The target is the glycine cleavage system H protein from Flavobacteriaceae.

Target sequence: MLQVPKNRYYTKDHLWLQKIGIYDFYVGITDFGQKELGTIDLIELTPKKKLLKEGTSWGVVYGINNILNLMTPFDCVILERNEELQKHITYINTAPYKYWFAILSSKIETASLLTYQEYKELTQ

Starting nanobody, numbered sequentially along its chain: QVKLEESGGGLVQAGGSLRLSCAASERSEDALYDAWFRQAPGAEREFVAVIGWLPGRTYYADSVKGRFTISRDNAKVTVYLQMNNLKREDTAVYFCAVLPSVGFVKDPNNYKYWGQGTQVTVSS

The predicted pose of the binder on its target:
Amino acid sequence: MLQVPKNRYYTKDHLWLQKIGIYDFYVGITDFGQKELGTIDLIELTPKKKLLKEGTSWGVVYGINNILNLMTPFDCVILERNEELQKHITYINTAPYKYWFAILSSKIETASLLTYQEYKELTQ
Amino acid sequence: QVKLEESGGGLVQAGGSLRLSCAASERSEDALYDAWFRQAPGAEREFVAVIGWLPGRTYYADSVKGRFTISRDNAKVTVYLQMNNLKREDTAVYFCAVLPSVGFVKDPNNYKYWGQGTQVTVSS
């Protein structure tokens, strides 16, 4: 059974976002995303402090079954990348909602993101 | 932008083989994946195979594993699909596609550049 926590926002491209400040969000990949990838063996993320436009790539996740290109969900800046992620890459498979990839900053309204219910309907 | 031309389709008896080719007009900096999809009449496009820049990263649909092989000749900027032991259910228009815009490389809705398609018909 796929996990879709109620206390997060989602995108069609299998990101979860958790608000942690006025403009700041943790971002990672969903349980659906890690299952479609299979065992993850490499993650490449764009450098921090780069201004990103909505719809552009900010990273790539390589799994044994699939490859996920990470879409910038809205105009934003990457404030931080999770530098420990590569050291513990398989934890993304077991606990995808604990292991964030980056912190994004944007003035976006959260109403433009998917709720957990909308994302459940998309993936189930 | 990138222009893709498929060739090698045709009529073949069940159990036979065909080799499809997809020539690209150029290799862009962001073109990380080359893929084959197919579409039978009345059906949606379905994933067949994908190859990344790293030669060892190939992925196949379950229905074609062990029968189809994707390969690339970087000098010719050409991607191939070797199709062996063909079955009637392999009858479809085959499309090559390059550079997923977002999301999973197996999802056809994520691809921006497509060839015109080449018909493969497998007779009994």
């Amino acid at each position: 059974m796929l996990q879709v926590p109620k206390n997060r926002y989602y995108t069609k491209d299998h990101l979860w976002l958790q608000k942690i400040g006025i403009y700041d969000f943790y971002v990672g990949i969903t349980d659906f995303g890690q299952k479609e990838l299979g065992t993850i063996d490499l993650i490449e993320l764009t450098p921090k402090k780069k201004l990103l436009k909505e719809g552009t790539s900010w990273g790539v996740v390589y799994g044994i079954n699939n490859i996920l290109n990470l879409m910038t969900p809205f105009d934003c800046v990457i404030l931080e990348r999770n530098e420990e992620l590569q050291k513990h890459i398989t934890y993304i498979n077991t606990a995808p909602y604990k292991y964030w990839f980056a912190i994004l900053s944007s003035k976006i309204e959260t109403a433009s993101l998917l709720t957990y219910q909308e994302y459940k309907e998309l993936t189930q | 932008q990138v222009k893709l031309e498929e060739s090698g389709g045709g009529l073949v008896q069940a159990g036979g083989s065909l080799r499809l080719s997809c020539a690209a007009s150029e290799r862009s900096e962001d073109a990380l994946y080359d893929a084959w999809f197919r579409q039978a009449p009345g059906a949606e496009r379905e994933f067949v195979a994908v190859i990344g820049w790293l030669p060892g990263r190939t992925y196949y649909a379950d229905s074609v594993k062990g029968r189809f092989t994707i390969s690339r000749d970087n000098a010719k900027v050409t991607v191939y699909l070797q199709m062996n032991n063909l079955k009637r259910e392999d009858t479809a228009v085959y499309f090559c596609a390059v550079l997923p815009s977002v999301g999973f490389v197996k999802d056809p809705n994520n691809y921006k550049y497509w060839g015109q398609g080449t018909q493969v018909t497998v007779s009994s």

All structures and effects on binding below are a model's predictions, presumably reasonable but never measured.

## Trial 1: positions 102 and 104

Two swaps were made in the binder's CDR3 loop: V to G at position 102 and F to L at position 104. V102 had rested on target D13 and M71, while F104 lay among target H14, F32, G33, E36, L37, N66 and L68. Computed binding went up, and this design became the parent, the base for further swaps.

G102 only grazed the target, and L104 kept target H14, E36, N66 and L68. Contact shrank, so leucine may simply have fitted more comfortably, though neither swap can be credited alone.

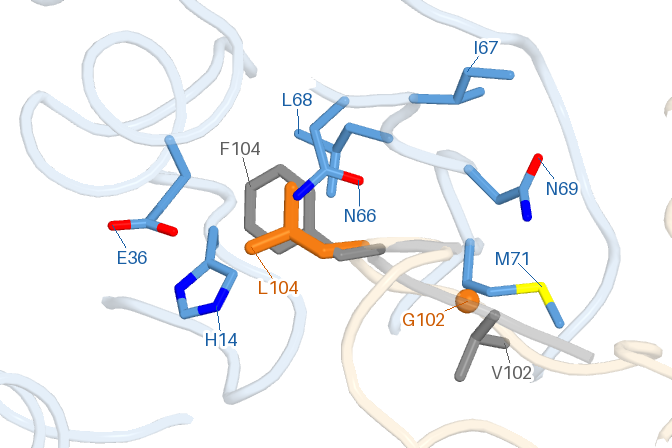
F to L at position 104 and V to G at position 102, with old side chains gray, new ones orange, and target residues including H14, E36 and M71 blue. Only one of the repeated predictions is pictured each time, with dashes for its possible hydrogen bonds; the discussion ignores those that don't recur across predictions.

## Trial 2: positions 101 and 104

S to D at position 101 accompanied L to Y at position 104. The serine had skimmed target N69 and M71, and the leucine had occupied the pocket around target H14 and L68. The design ranked far lower than the parent, with no reliable placement on the target. Tyrosine may have been too large and polar, or aspartate may have been repelled by target D13.

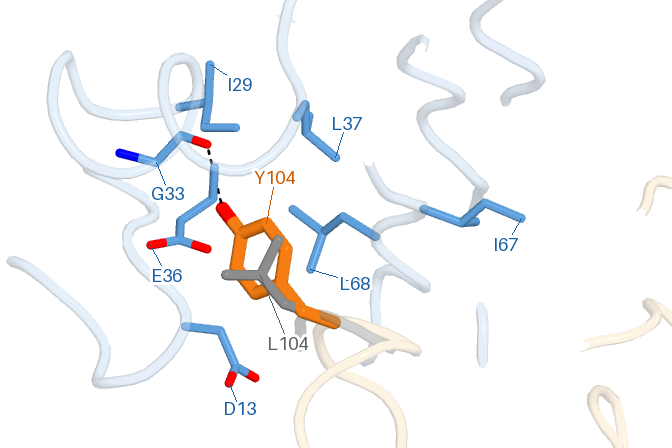
Position 104, L to Y, with target G33, E36, L37 and L68.

## Trial 3: position 103

The only swap was G to L at position 103, where the binder's backbone had hydrogen-bonded to that of target N69. Predicted binding was sharply reduced. No dependable complex emerged, suggesting that such a close approach of backbones left no room for a branched side chain.

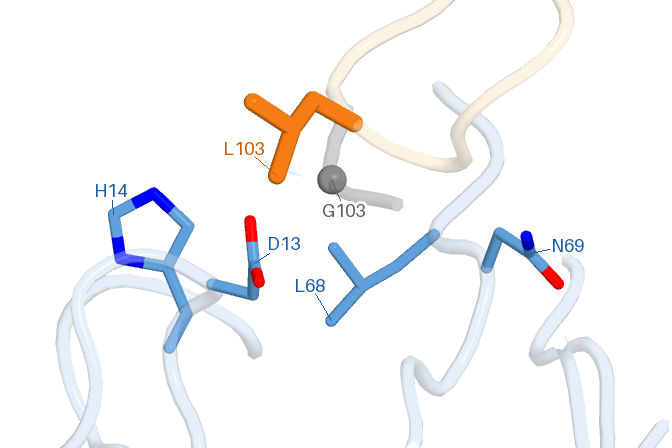
G to L at position 103, beside target D13, H14, L68 and N69.

## Trial 4: positions 57, 99 and 104

This trial combined R to K at position 57, L to D at position 99 and L to N at position 104. R57 had leaned on target Y62, L99 had brushed target N69, and L104 had filled its pocket. The combination was computed to be unfavorable.

K57 formed a salt bridge with target D41 and touched target L42 and Y62, but neither D99 nor N104 held a lasting contact. Binder V105 and K106 lost backbone hydrogen bonds to the target's N66–I67 stretch, although binder Y33 reached target V60 and binder G103 bonded to target D13. Losing the nonpolar anchor at 104 plausibly loosened the adjoining backbone.

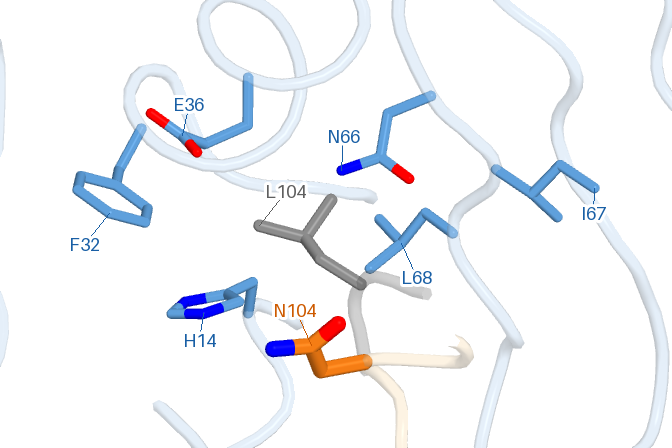
L to N at position 104, among target H14, E36, N66 and L68.

## Trial 5: positions 59, 101 and 102

The swaps were Y to I at position 59, S to N at position 101 and G to W at position 102. Y59 had hydrogen-bonded to the backbone of target G63 and lain along target N65, N66 and I67. The other two had made glancing contacts around target M71. Predicted binding was essentially unchanged, and the parent stayed.

I59 kept the packing without the hydrogen bond, N101 brushed target M71, and W102 settled against target D13 and M71. Gains and losses may have cancelled.

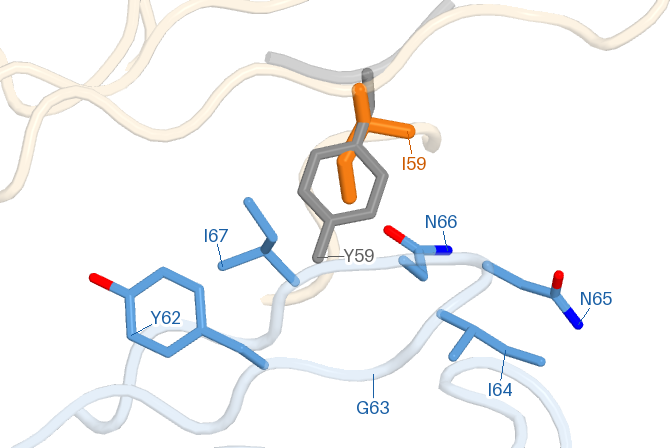
Y to I at position 59, alongside target Y62 through I67.

## Trial 6: position 103

G to E at position 103 replaced the glycine paired with the backbone of target N69. Computed binding went down steeply, and the binder had no convincing position. Crowding could explain this, as with leucine, and nearby target D13 may have added charge repulsion.

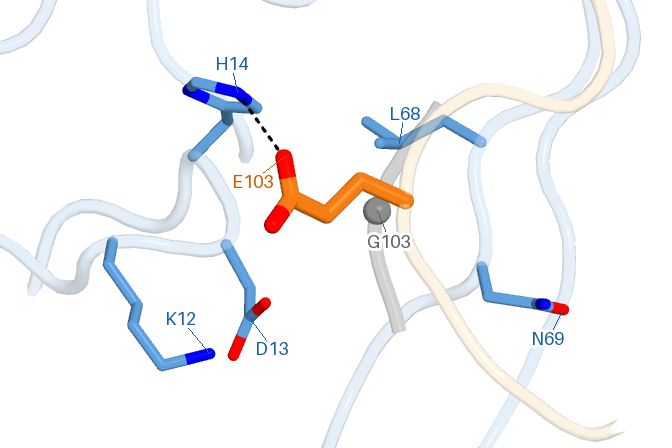
G to E at position 103, with target K12, D13, H14 and N69.

## Trial 7: position 33

In CDR1, Y to F at position 33 removed the hydroxyl from a ring lying against target I67 and N69. The swap was predicted to be beneficial and was carried forward.

F33 kept both contacts and added target V60, while the backbone of binder L54 gained a hydrogen bond to target Y62. A purely nonpolar ring probably suited the greasy surface of target V60 and I67 better.

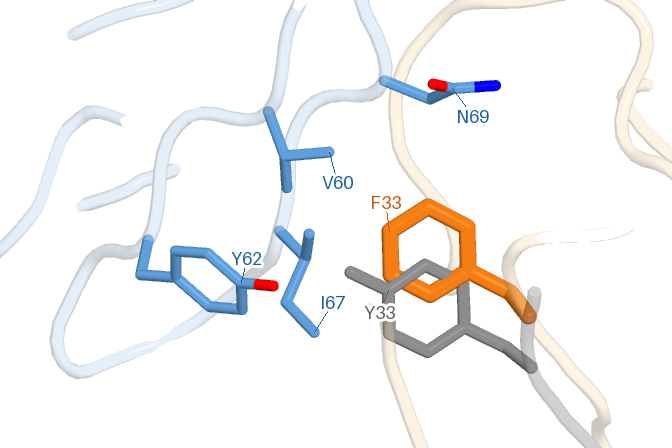
Y to F at position 33, near target V60, Y62, I67 and N69.

## Trial 8: positions 102 and 104

G to L at position 102 was paired with L to D at position 104. The glycine had grazed target D13, N69 and M71, and the leucine had sat against target H14, E36, N66 and L68. The pair ranked far below the parent and yielded no trustworthy complex. An acid beside target E36 was the likelier cause, since position 102 had accommodated tryptophan in trial 5.

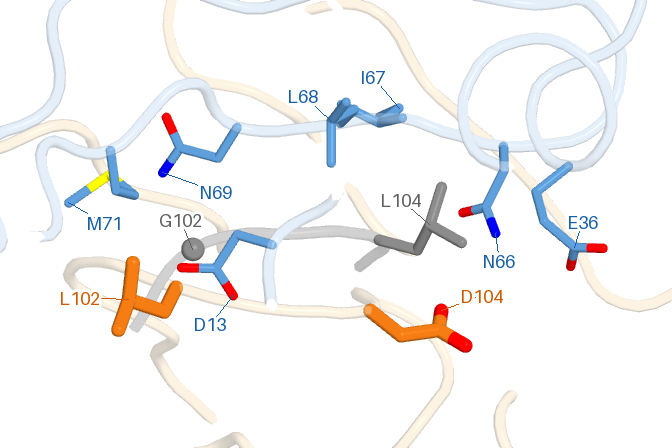
L to D at position 104 and G to L at position 102, with target D13, E36, L68 and M71.

## Trial 9: positions 54, 57 and 103

Three swaps came together: L to H at position 54, R to V at position 57 and G to Q at position 103. L54 had bonded through its backbone to target Y62, R57 had bridged to target D41, and G103 had paired with target N69. The set was predicted to be strongly deleterious. No binding mode could be trusted, and because losing G103 may have sufficed, little could be learned about the other swaps.

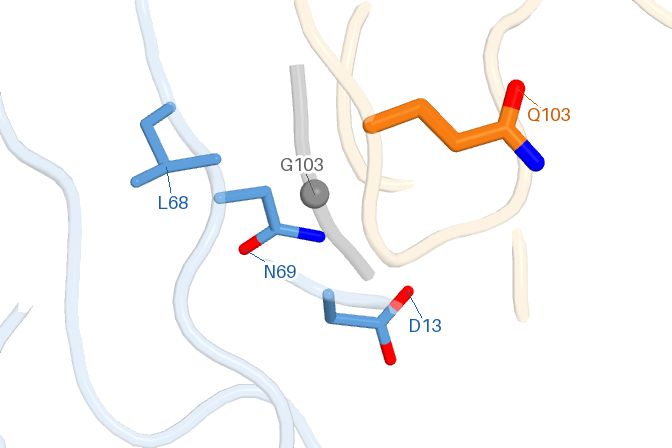
G to Q at position 103, near target D13, L68 and N69.

## Trial 10: positions 32, 102 and 104

The binder received L to T at position 32, G to N at position 102 and L to F at position 104. L32 had lightly touched target S57, V60 and N69, G102 had skimmed the area around target D13, and L104 had held the pocket. Computed binding dropped a long way.

T32 only brushed target N69. Yet N102 hydrogen-bonded to target D13, and F104 added target G33 and L37 to leucine's contacts. These contacts did not explain the drop, although it agreed with trial 1 in favoring the G102 and L104 pair.

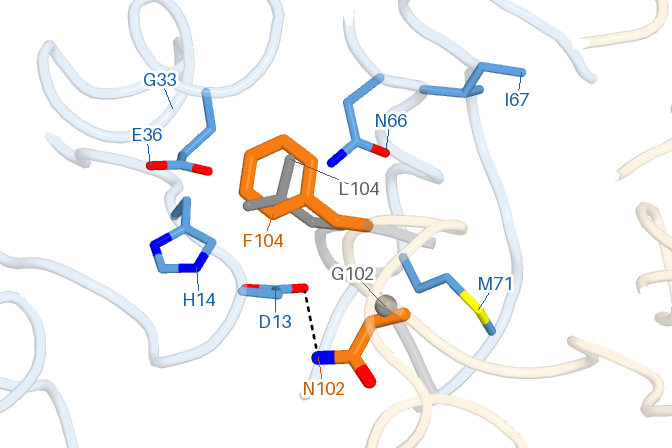
L to F at position 104 and G to N at position 102, with target D13, H14, G33 and E36.

## Trial 11: position 104

L to D at position 104 was tested alone, replacing the side chain nestled against target H14, E36, N66 and L68. It was computed to be highly unfavorable, leaving the binder without a credible placement. This swap was therefore enough to account for trial 8. Aspartate presumably gave up nonpolar packing while bringing negative charge toward target E36.

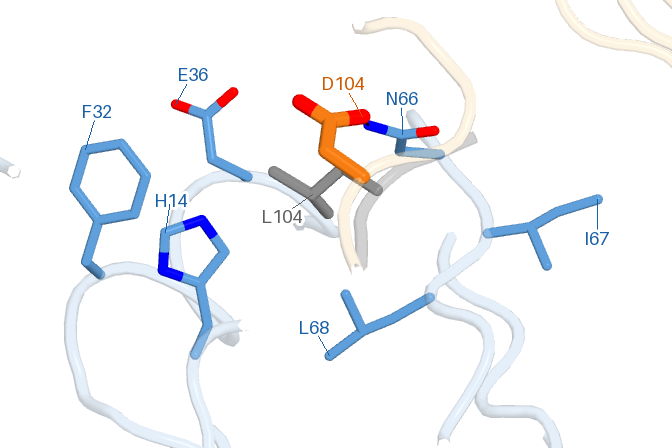
L to D at position 104, among target H14, F32, E36 and L68.

## Trial 12: positions 33, 101 and 102

F to P at position 33 joined S to N at position 101 and G to K at position 102. F33 had covered target V60, I67 and N69, while the others had made faint contact around target D13 and M71. Predicted binding was greatly reduced.

P33 merely grazed target N69, and N101 and K102 stayed peripheral. Loss of the aromatic ring was the likely cost, and proline may also have distorted the loop.

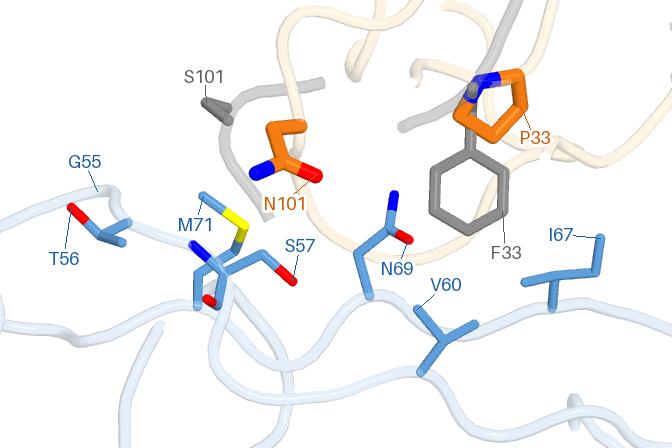
F to P at position 33 and S to N at position 101, with target V60, I67, N69 and M71.

## Trial 13: positions 59, 100 and 104

This trial made Y to R at position 59, P to T at position 100 and L to V at position 104. Y59 had engaged target G63 and I67, P100 had brushed target N69 and M71, and L104 had spanned the pocket. The design ranked much lower.

V104 retained target N66 and L68 but seemed too short to reach H14 and E36. T100 remained marginal. R59 lost the bond to target G63 and took over target D41 from binder R57, which turned to target E44. Binder L54 also lost its bond to target Y62. Either the underfilled pocket or this rearrangement could have been responsible.

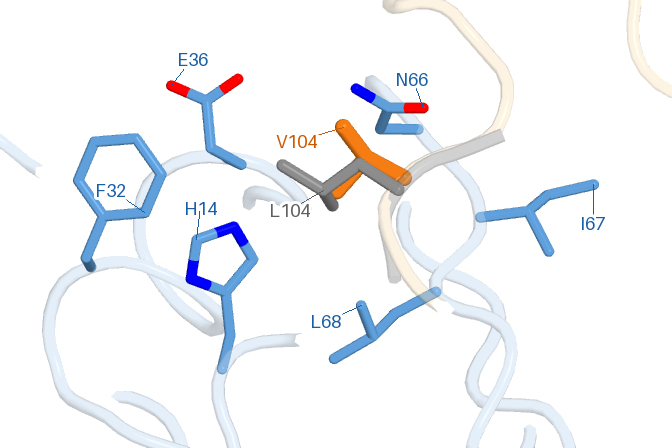
L to V at position 104, with target H14, E36, N66 and L68.

## Trial 14: positions 104 and 105

L to R at position 104 and V to A at position 105 changed the pocket residue and its neighbor, which had held target I67 through both backbone and side chain. Computed binding went far down, and the complex could not be modelled with confidence. Arginine was probably too long and polar for the pocket, and alanine offered less surface to target I67.

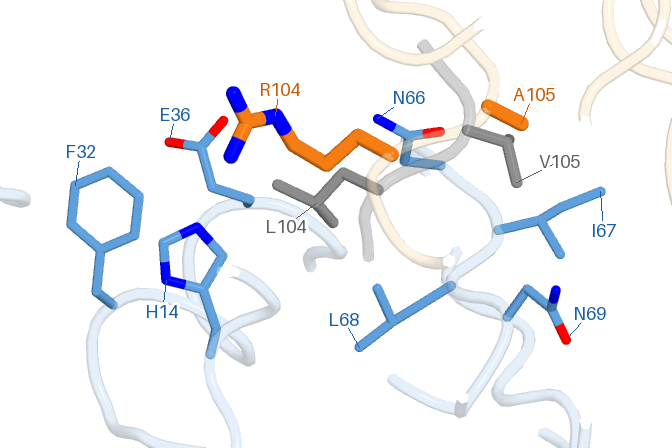
L to R at position 104 and V to A at position 105, near target H14, E36, I67 and L68.

## Trial 15: positions 53, 55 and 101

The swaps were W to L at position 53, P to T at position 55 and S to G at position 101. Neither W53 nor P55 had consistently touched the target, and S101 had skimmed target D13 and M71. Together they were predicted to be neutral and were not kept.

L53 stayed clear, T55 brushed target E44 and Y62, and the G101 backbone bonded to target N69. Binder Y59 gained contact with target I64, but binder L54 lost its bond to target Y62, perhaps offsetting the gains.

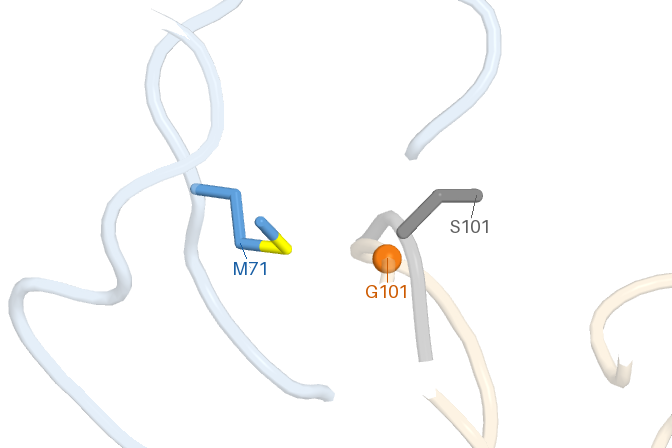
S to G at position 101, beside target M71.

## Trial 16: positions 54, 100 and 101

L to R at position 54 came with P to K at position 100 and S to G at position 101. The L54 backbone had bonded to target Y62, and the other two had lightly touched the area around target M71. Predicted binding was improved, making this the new parent.

R54 formed a salt bridge with target E44, K100 grazed target G55 and M71, and G101 again bonded to target N69. Since G101 had also appeared in a neutral set, the new charge pair was an appealing explanation, though never isolated.

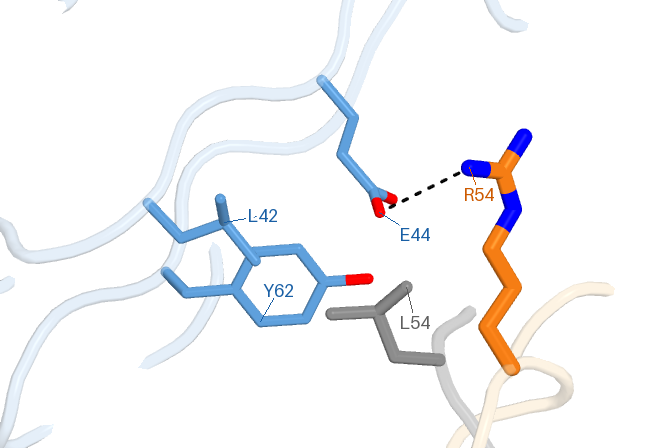
L to R at position 54, with target L42, E44 and Y62.

## Trial 17: positions 31, 52 and 55

A to M at position 31, G to A at position 52 and P to T at position 55 all replaced residues lacking stable target contact. The design ranked higher, and all three swaps were carried forward.

T55 lay against target Y62 and hydrogen-bonded to it, A52 skimmed target Y62 and I67, and M31 found no regular partner. Binder R54 lost its packing against target E44 but kept the salt bridge. The threonine bond may have helped, but it seemed to depend on context, having been absent in trial 15.

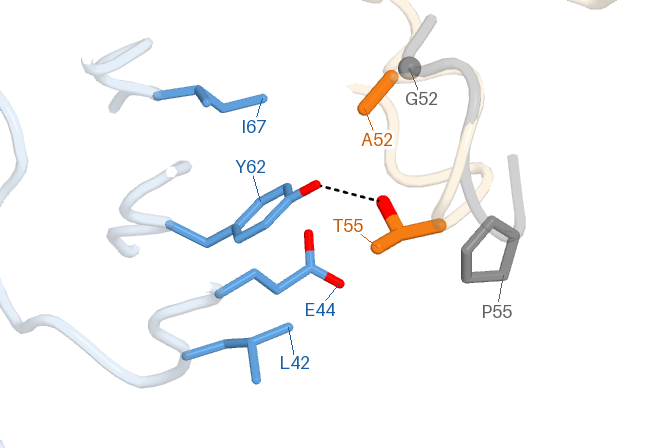
P to T at position 55 and G to A at position 52, with target E44, Y62 and I67.

## Trial 18: position 29

E to A at position 29 removed a CDR1 charge that had no persistent partner on the target. Computed binding stayed about level, and the parent was retained. Alanine likewise made no lasting contact, as expected for a position outside the interface.

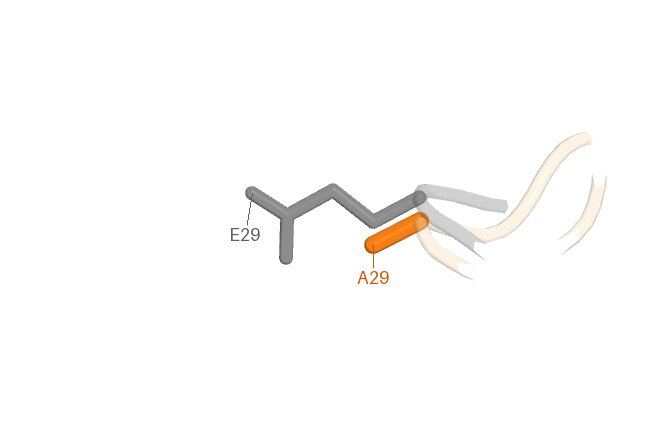
E to A at position 29, with no target residue near enough to show.

## What the predictions favor

The best design came from trial 17 and ranked far higher than the starting nanobody, with a confidently predicted interface.

Final sequence: QVKLEESGGGLVQAGGSLRLSCAASERSEDMLFDAWFRQAPGAEREFVAVIAWRTGRTYYADSVKGRFTISRDNAKVTVYLQMNNLKREDTAVYFCAVLKGGGLVKDPNNYKYWGQGTQVTVSS

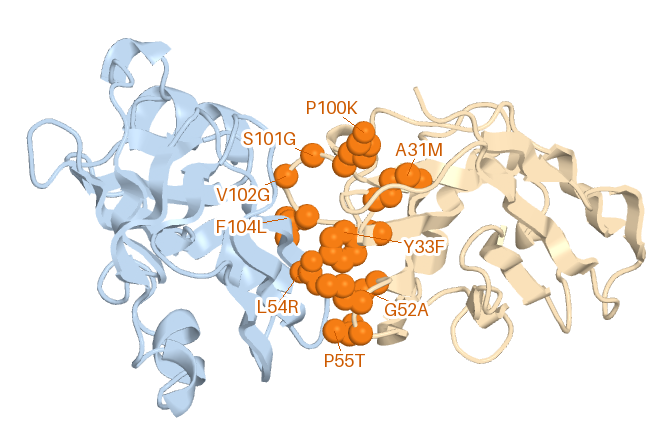
The final complex, with the target pale blue, the binder pale orange and side chains that differ from the start as orange spheres.

The predictions favor a binder whose CDR3 backbone runs closely along target N65 to N69, hydrogen-bonding through G101, G103, V105 and K106. They favor glycine at binder position 103 and a medium-sized nonpolar side chain, leucine, at 104 against target H14, E36, N66 and L68. At binder position 33, phenylalanine is preferred to tyrosine over target V60 and I67.

In CDR2, the favored design offers R54 and R57 to acidic target E44 and D41, and the hydroxyl-bearing T55 and Y59 to target Y62 and the G63 backbone. None of those binder positions was varied alone, so their individual worth is less certain.

The clearest things to avoid are a side chain at binder position 103 and an acid at 104. Combined swaps also argue against proline at 33 and against aromatic, shorter, polar or basic replacements for L104, even when the modelled interface gains contacts.